The target is DNA polymerase type-X family protein pol4 from Schizosaccharomyces pombe.

Target sequence (residues cited without a prefix): MKILASSTNYVLHNRLSNSQYEDARSKIVNFGGEFTNDAAKADYIFVNYSQINRVRRELRTIGTPLETCVSCKLIVKIDWLNEPKESLTPGNPYVIWH

Starting antibody Fv (heavy chain H: and light chain L:, each numbered sequentially): VH: QVQLQQWGAGLLKPSETLSLTCAVYGGSFSNYYWSWIRQPPGKGLEWIGEIMHSGSTNYNPSLKSRVTISVETSKNQFSLKLSSVTAADTAVYYCARLDYGWDYFDYWGRGTLVTVSS VL: DIEMTQSPDSLAVSLGERATINCRSSQSVLYSPDNKNYLAWYQQNPGQPPKLLIYWASTRESGVPDRFSGSGSGTDFTLTISSLQAEDVAVYYCQQYYTNPLTFGQGTKVEIK

The predicted pose of the binder on its target:
């Protein structure tokens, strides 16, 4: 069973080059996850931020404030996709919000 | 005490590239986000964008096509380039530090007046 | 973009009197989940860089005198200088940090009458 099986995933483009963004999308698919262009539908949101408050600002900016994302379970530092050794749970070191 | 010192050319002709540098003294460079902010004559302040020590940037959409912010981490410096300037880019340009956790600015450089001739 | 509009553009106040500066945002900057107003105030004395005075609409930055206070919520905010001092001659700016891009008011110049 792949580590992102049965998940819907969004990548926040802020602070990523186009090639970094495309690479993250490819890794999500390779790990069995589905990709969405709508943050409000995602189970996991991957970000190039270490501070949740800055992520909240960007989600408000794109019209998907965190309180309206009913499906979102975790916000995760994008570097987890480079070394996904452990499942995404609230205790995972790469998780900045749950 | 954190100090931000900035420099660069203050007089440009239309179509030239604006280039400014900010050096950070007396504090952590790697733990903070760094910004450029400008003030055209008779107008309010305009946020240009931000950068962190890794080189990761975030820009004001209104300027994104012409702006490059870069970092020289070994020197604790970051810089602004704004291409294809016009008279509308005449402003005082400030470098500033974002608060550790939030998007307001706790330390500012002195400002550099950049005038674009008509 | 959230537009920030200050009033008045300039203000003349006698020493020791109250100065009041208003800031209005084009949208609410109150984030209901944390009940905080994402609003800051800055002071820029002549020939000086801007200096942070207040964040969260009403929290004074360390070292800012008690005569400076901020109030308001949602879209309407006020900076009050309870007893104007000579060193308070400056331009004052409000700033929202609710959405990107970060935006500032046009400034309010405070002078001694």

All structures and outcomes here are computed predictions, unverified by measurement.

Predicted binding after H:Asp103Trp + L:Tyr38Glu is much weaker than for the starting design, the initial baseline. H:Asp103 in CDR-H3 forms salt bridges with Arg54 and Arg57, while L:Tyr38 in CDR-L1 only grazes Arg60. The variant cannot be placed reliably on the target. Losing the acid between two arginines is the likelier cause, though the swaps are not tested separately.

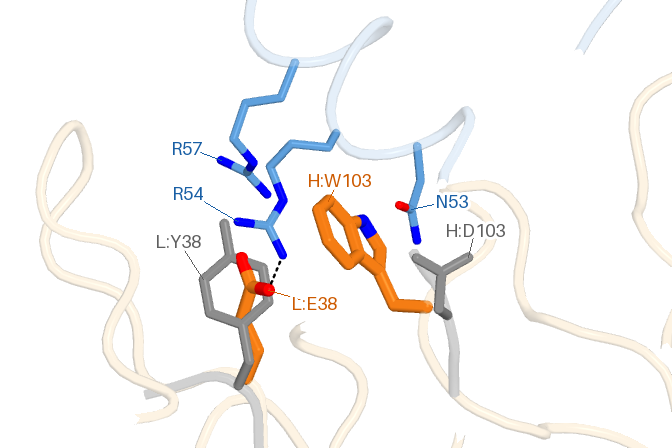
H:Asp103Trp + L:Tyr38Glu near Asn53, Arg54 and Arg57, with the old binder overlaid on the new pose, old side chains gray, new ones orange and target residues blue. Dashes in these pictures mark polar contacts in a single prediction; the text goes by what most predictions agree on, which may be fewer bonds.

Compared with the baseline, L:Asn100Tyr produces far looser modelled binding. In CDR-L3, L:Asn100 hydrogen-bonds to Glu58 and rests against Thr61, with which it also shares a backbone hydrogen bond. No dependable complex emerges with tyrosine, suggesting that its ring is too large for this polar site.

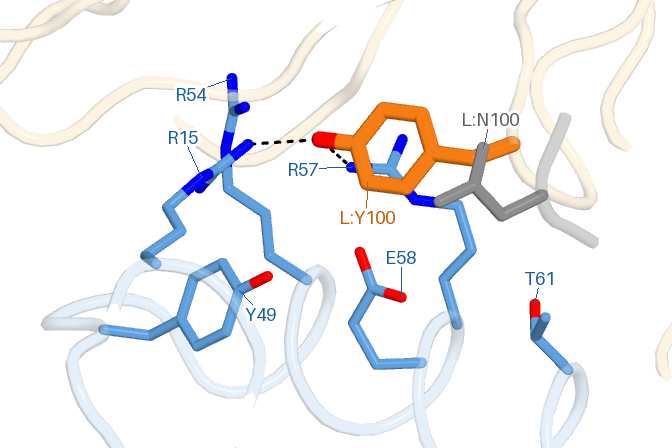
L:Asn100Tyr amid target residues including Arg57, Glu58 and Thr61.

Next to the baseline, the H:Trp102Leu variant is predicted to bind much worse. The CDR-H3 tryptophan lies against Asn53, and with leucine the binding geometry becomes uncertain. A smaller, branched side chain probably cannot replace the broad, flat surface of the indole.

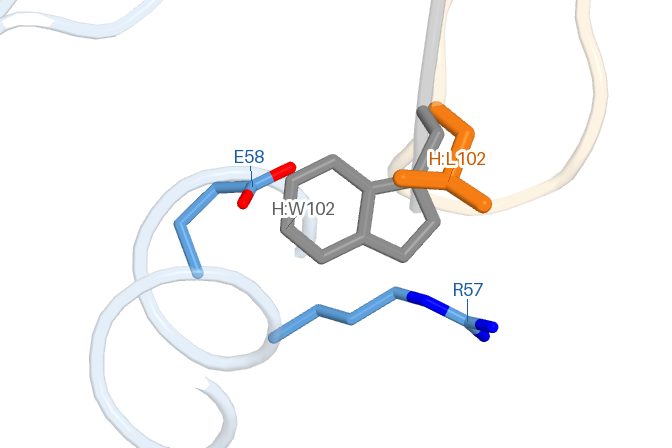
H:Trp102Leu with Arg57 and Glu58, the old binder overlaid on the new pose.

Computed affinity after H:Met52Asp + L:Asn100Thr stands above that of the baseline. In CDR-H2, methionine hardly reaches Arg15, whereas aspartate sits against it and forms a salt bridge. L:Thr100 keeps the hydrogen bond to Glu58 and the backbone bond to Thr61, adds another hydrogen bond to Thr61, and packs against Arg57 and Glu58. Elsewhere, H:Tyr33 gains contact with Tyr49 and H:Trp102 gains a backbone hydrogen bond to Arg54, while H:Asn58 loses its packing against Arg15. Charge pairing and a closer polar fit may both contribute, and both swaps enter the baseline.

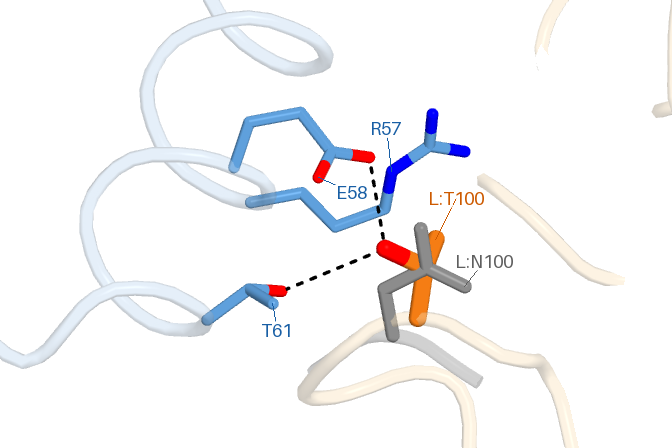
L:Asn100Thr beside Arg57, Glu58 and Thr61.

For H:Asp52Met + L:Thr100Arg, the predicted verdict is strongly detrimental. The swaps remove the acid paired with Arg15 and the threonine bonded to Glu58 and Thr61, and no convincing binding mode remains. The starting design docks with H:Met52, so suspicion falls mainly on L:Arg100, which would bring bulk and positive charge close to Arg57.

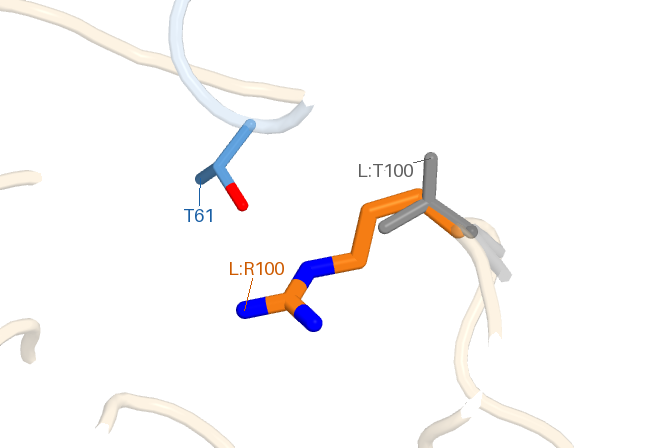
L:Thr100Arg with Thr61, the old binder overlaid on the new pose.

Binding after H:Ser56Ala + L:Thr99Val is predicted to be stronger. In CDR-H2, alanine retains serine's packing and backbone hydrogen bond with Arg15 but gives up a hydrogen bond to Asn48. In CDR-L3, valine lies against Arg60 and Thr61 just as threonine does. H:Glu50 also loses its salt bridge to Arg15, so the contacts do not explain the gain, and neither swap can take sole credit. Both carry forward.

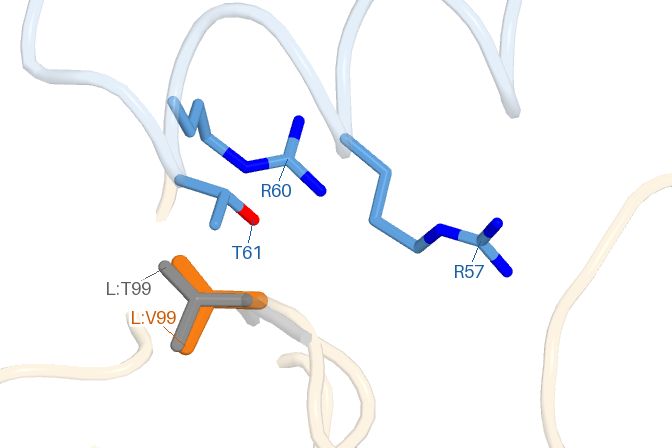
L:Thr99Val beside Arg57, Arg60 and Thr61.

Against this new baseline, H:Ala56Leu produces far looser predicted binding. Leucine preserves the Arg15 contacts and reaches Asn48, but the surrounding interface shifts. H:Asn31 gains a backbone hydrogen bond to Gln51, and H:Tyr33 now touches Gln51 and hydrogen-bonds to Arg15. Meanwhile, the hydrogen bond from H:Asn58 to Asn14 and the backbone bond from H:Asp99 to Arg54 disappear. Making room for leucine appears to cost more than the new contacts return.

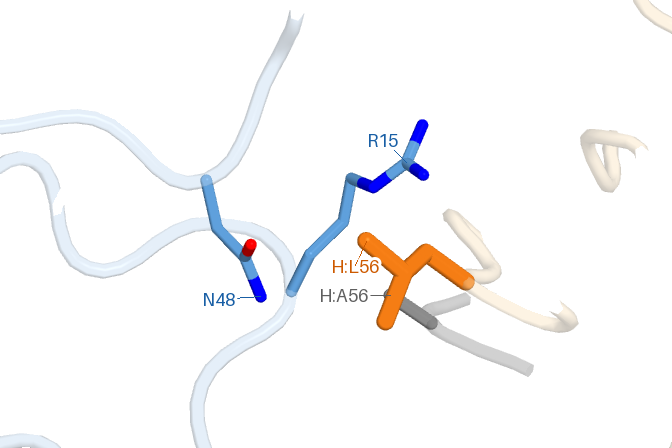
H:Ala56Leu beside Arg15 and Asn48.

The H:Glu50Val variant is expected to bind much worse than the baseline. This CDR-H2 glutamate forms a salt bridge with Arg57, and with valine the Fv has no well-defined position on the target. A short nonpolar side chain presumably leaves the arginine's charge less well compensated.

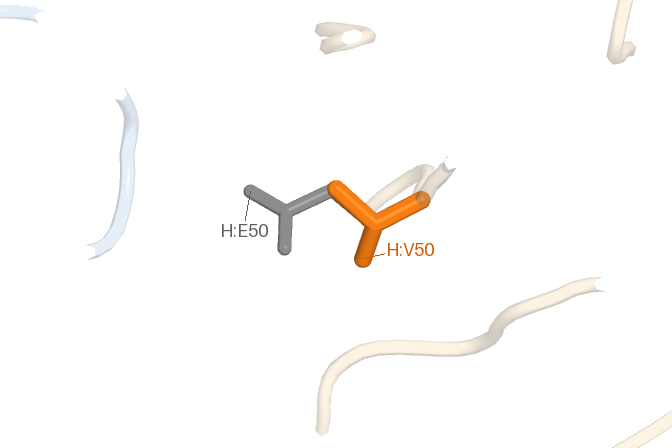
H:Glu50Val, with the old binder overlaid on the new pose.

Modelled affinity after H:Asn58Glu + L:Val99Thr falls far below the baseline's. H:Asn58 in CDR-H2 hydrogen-bonds to the target's Asn14 and Glu58, and L:Val99 contacts Arg60 and Thr61. The variant gives no trustworthy complex. Because earlier baselines accommodate L:Thr99, repulsion between the new glutamate and the target's Glu58 is the more plausible explanation, although that swap is not isolated.

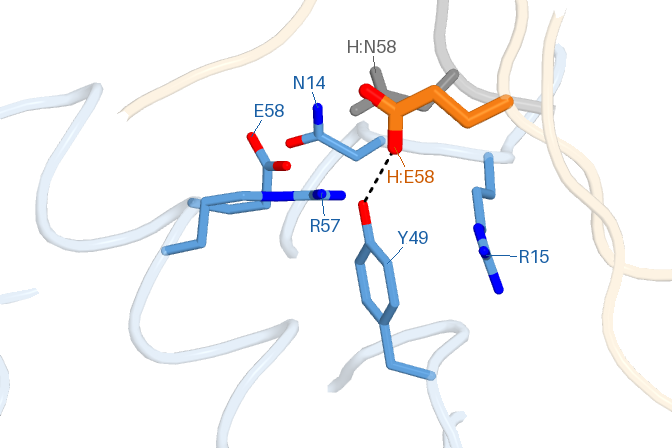
H:Asn58Glu amid target residues including Asn14, Arg15 and Glu58.

For H:Gly101Thr, the computed verdict is strongly beneficial. Glycine and threonine at this CDR-H3 position both merely brush Gln51, Asn53 and Arg54, so direct contacts do not account for the difference. Replacing flexible glycine may steady the loop that presents H:Trp102 and H:Asp103. The swap joins the baseline.

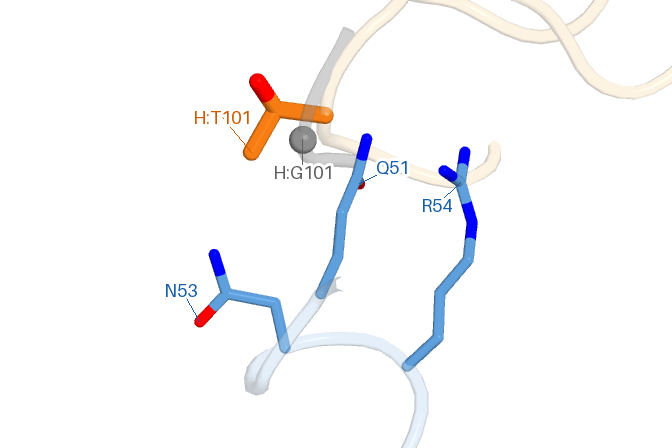
H:Gly101Thr near Gln51, Asn53 and Arg54.

Predicted binding after H:Glu50Gln + H:Trp102His is much weaker. Glutamine lacks the charge that pairs with Arg57, and histidine offers a smaller ring where tryptophan packs against Asn53 and makes a backbone hydrogen bond to Arg54. The new arrangement is too uncertain to assign contacts. Either swap could be responsible, since single swaps at both positions also fare badly.

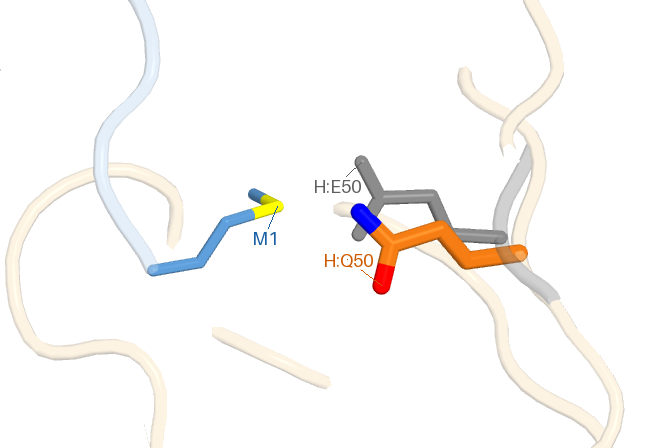
H:Glu50Gln with the target's Met1, the old binder overlaid on the new pose.

Relative to the baseline, L:Tyr98Thr produces looser computed binding. This CDR-L3 position keeps its backbone hydrogen bond to Arg60 but trades packing against that residue for another hydrogen bond. H:Thr101 gains backbone bonds to Asn53 and Arg54, while H:Trp102 loses its backbone bond to Arg54 and L:Thr100 loses a hydrogen bond to Thr61. An aromatic surface seems to suit Arg60 better than a small polar partner does.

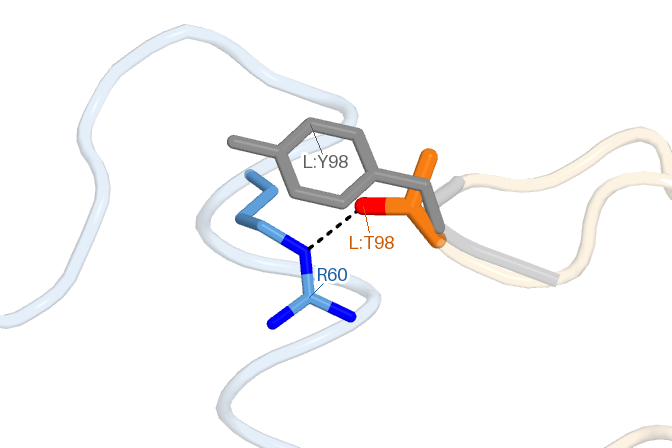
L:Tyr98Thr beside Arg60.

Next to the baseline, the H:Thr101Gln variant is predicted to bind about equally well. Like threonine, glutamine only skims Gln51, Asn53 and Arg54. That two different shapes perform alike suggests the benefit here comes from replacing glycine rather than from a specific side-chain fit. The baseline keeps threonine.

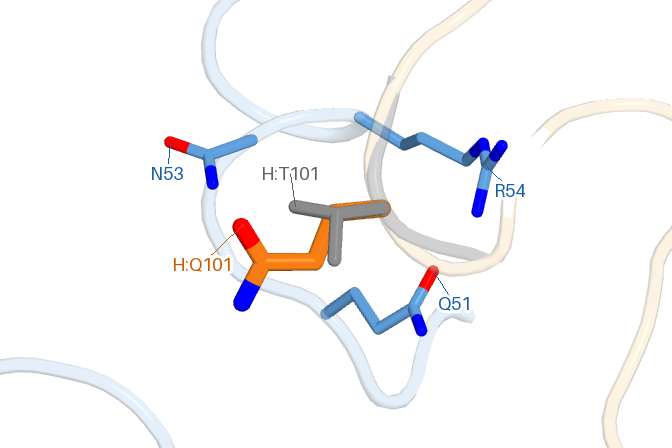
H:Thr101Gln near Gln51, Asn53 and Arg54.

Expected affinity after L:Val99Asp stands far below that of the baseline. Valine nestles against Arg60 and Thr61, whereas aspartate yields no reliable placement. Despite the nearby arginine, this position probably needs uncharged packing, which valine and threonine both supply without the cost of stripping water from a carboxylate.

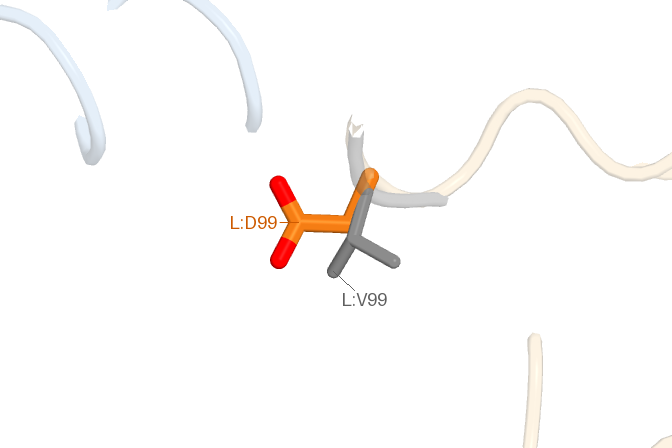
L:Val99Asp, with the old binder overlaid on the new pose.

The best design overall carries H:Met52Asp + H:Ser56Ala + H:Gly101Thr + L:Thr99Val + L:Asn100Thr. It is predicted to bind far better than the starting design, through a confidently modelled interface.

Final sequence: VH: QVQLQQWGAGLLKPSETLSLTCAVYGGSFSNYYWSWIRQPPGKGLEWIGEIDHSGATNYNPSLKSRVTISVETSKNQFSLKLSSVTAADTAVYYCARLDYTWDYFDYWGRGTLVTVSS VL: DIEMTQSPDSLAVSLGERATINCRSSQSVLYSPDNKNYLAWYQQNPGQPPKLLIYWASTRESGVPDRFSGSGSGTDFTLTISSLQAEDVAVYYCQQYYVTPLTFGQGTKVEIK

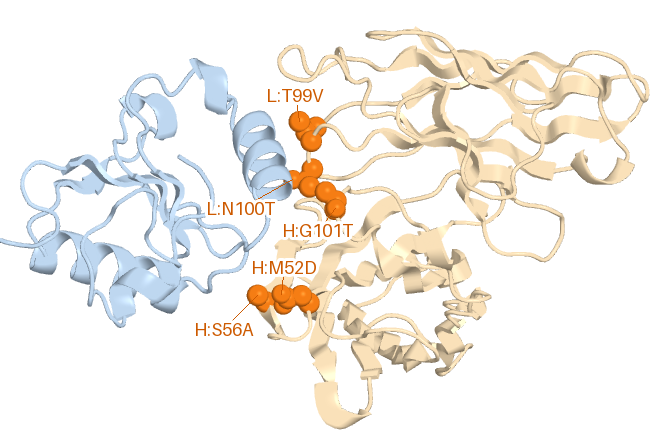
The whole final complex, with the target pale blue, the binder pale orange and side chains that differ from the start as orange spheres.

The predictions favor a binder that meets this arginine-rich surface with precisely placed acids: H:Asp52 for Arg15, H:Glu50 for Arg57, and H:Asp103 for Arg54 and Arg57. They also favor large aromatics, with H:Trp102 against Asn53 and L:Tyr98 against Arg60. H:Tyr33 (against Arg15, Tyr49 and Arg54) and L:Tyr31 (against Arg56, Arg60 and Glu67) add further aromatic contact, though neither is varied here.

Around these, the preferred side chains are compact and neutral: alanine at H:56, valine at L:99, and the hydrogen-bonding H:Asn58 and L:Thr100 facing the target's Glu58. At H:101, threonine or glutamine is preferable to glycine. The predictions argue against neutralizing the paired acids, shrinking H:Trp102 or L:Tyr98, and adding bulk at H:56 or L:100. Extra negative charge is no general remedy either, as it is disfavored at L:99 and probably at H:58.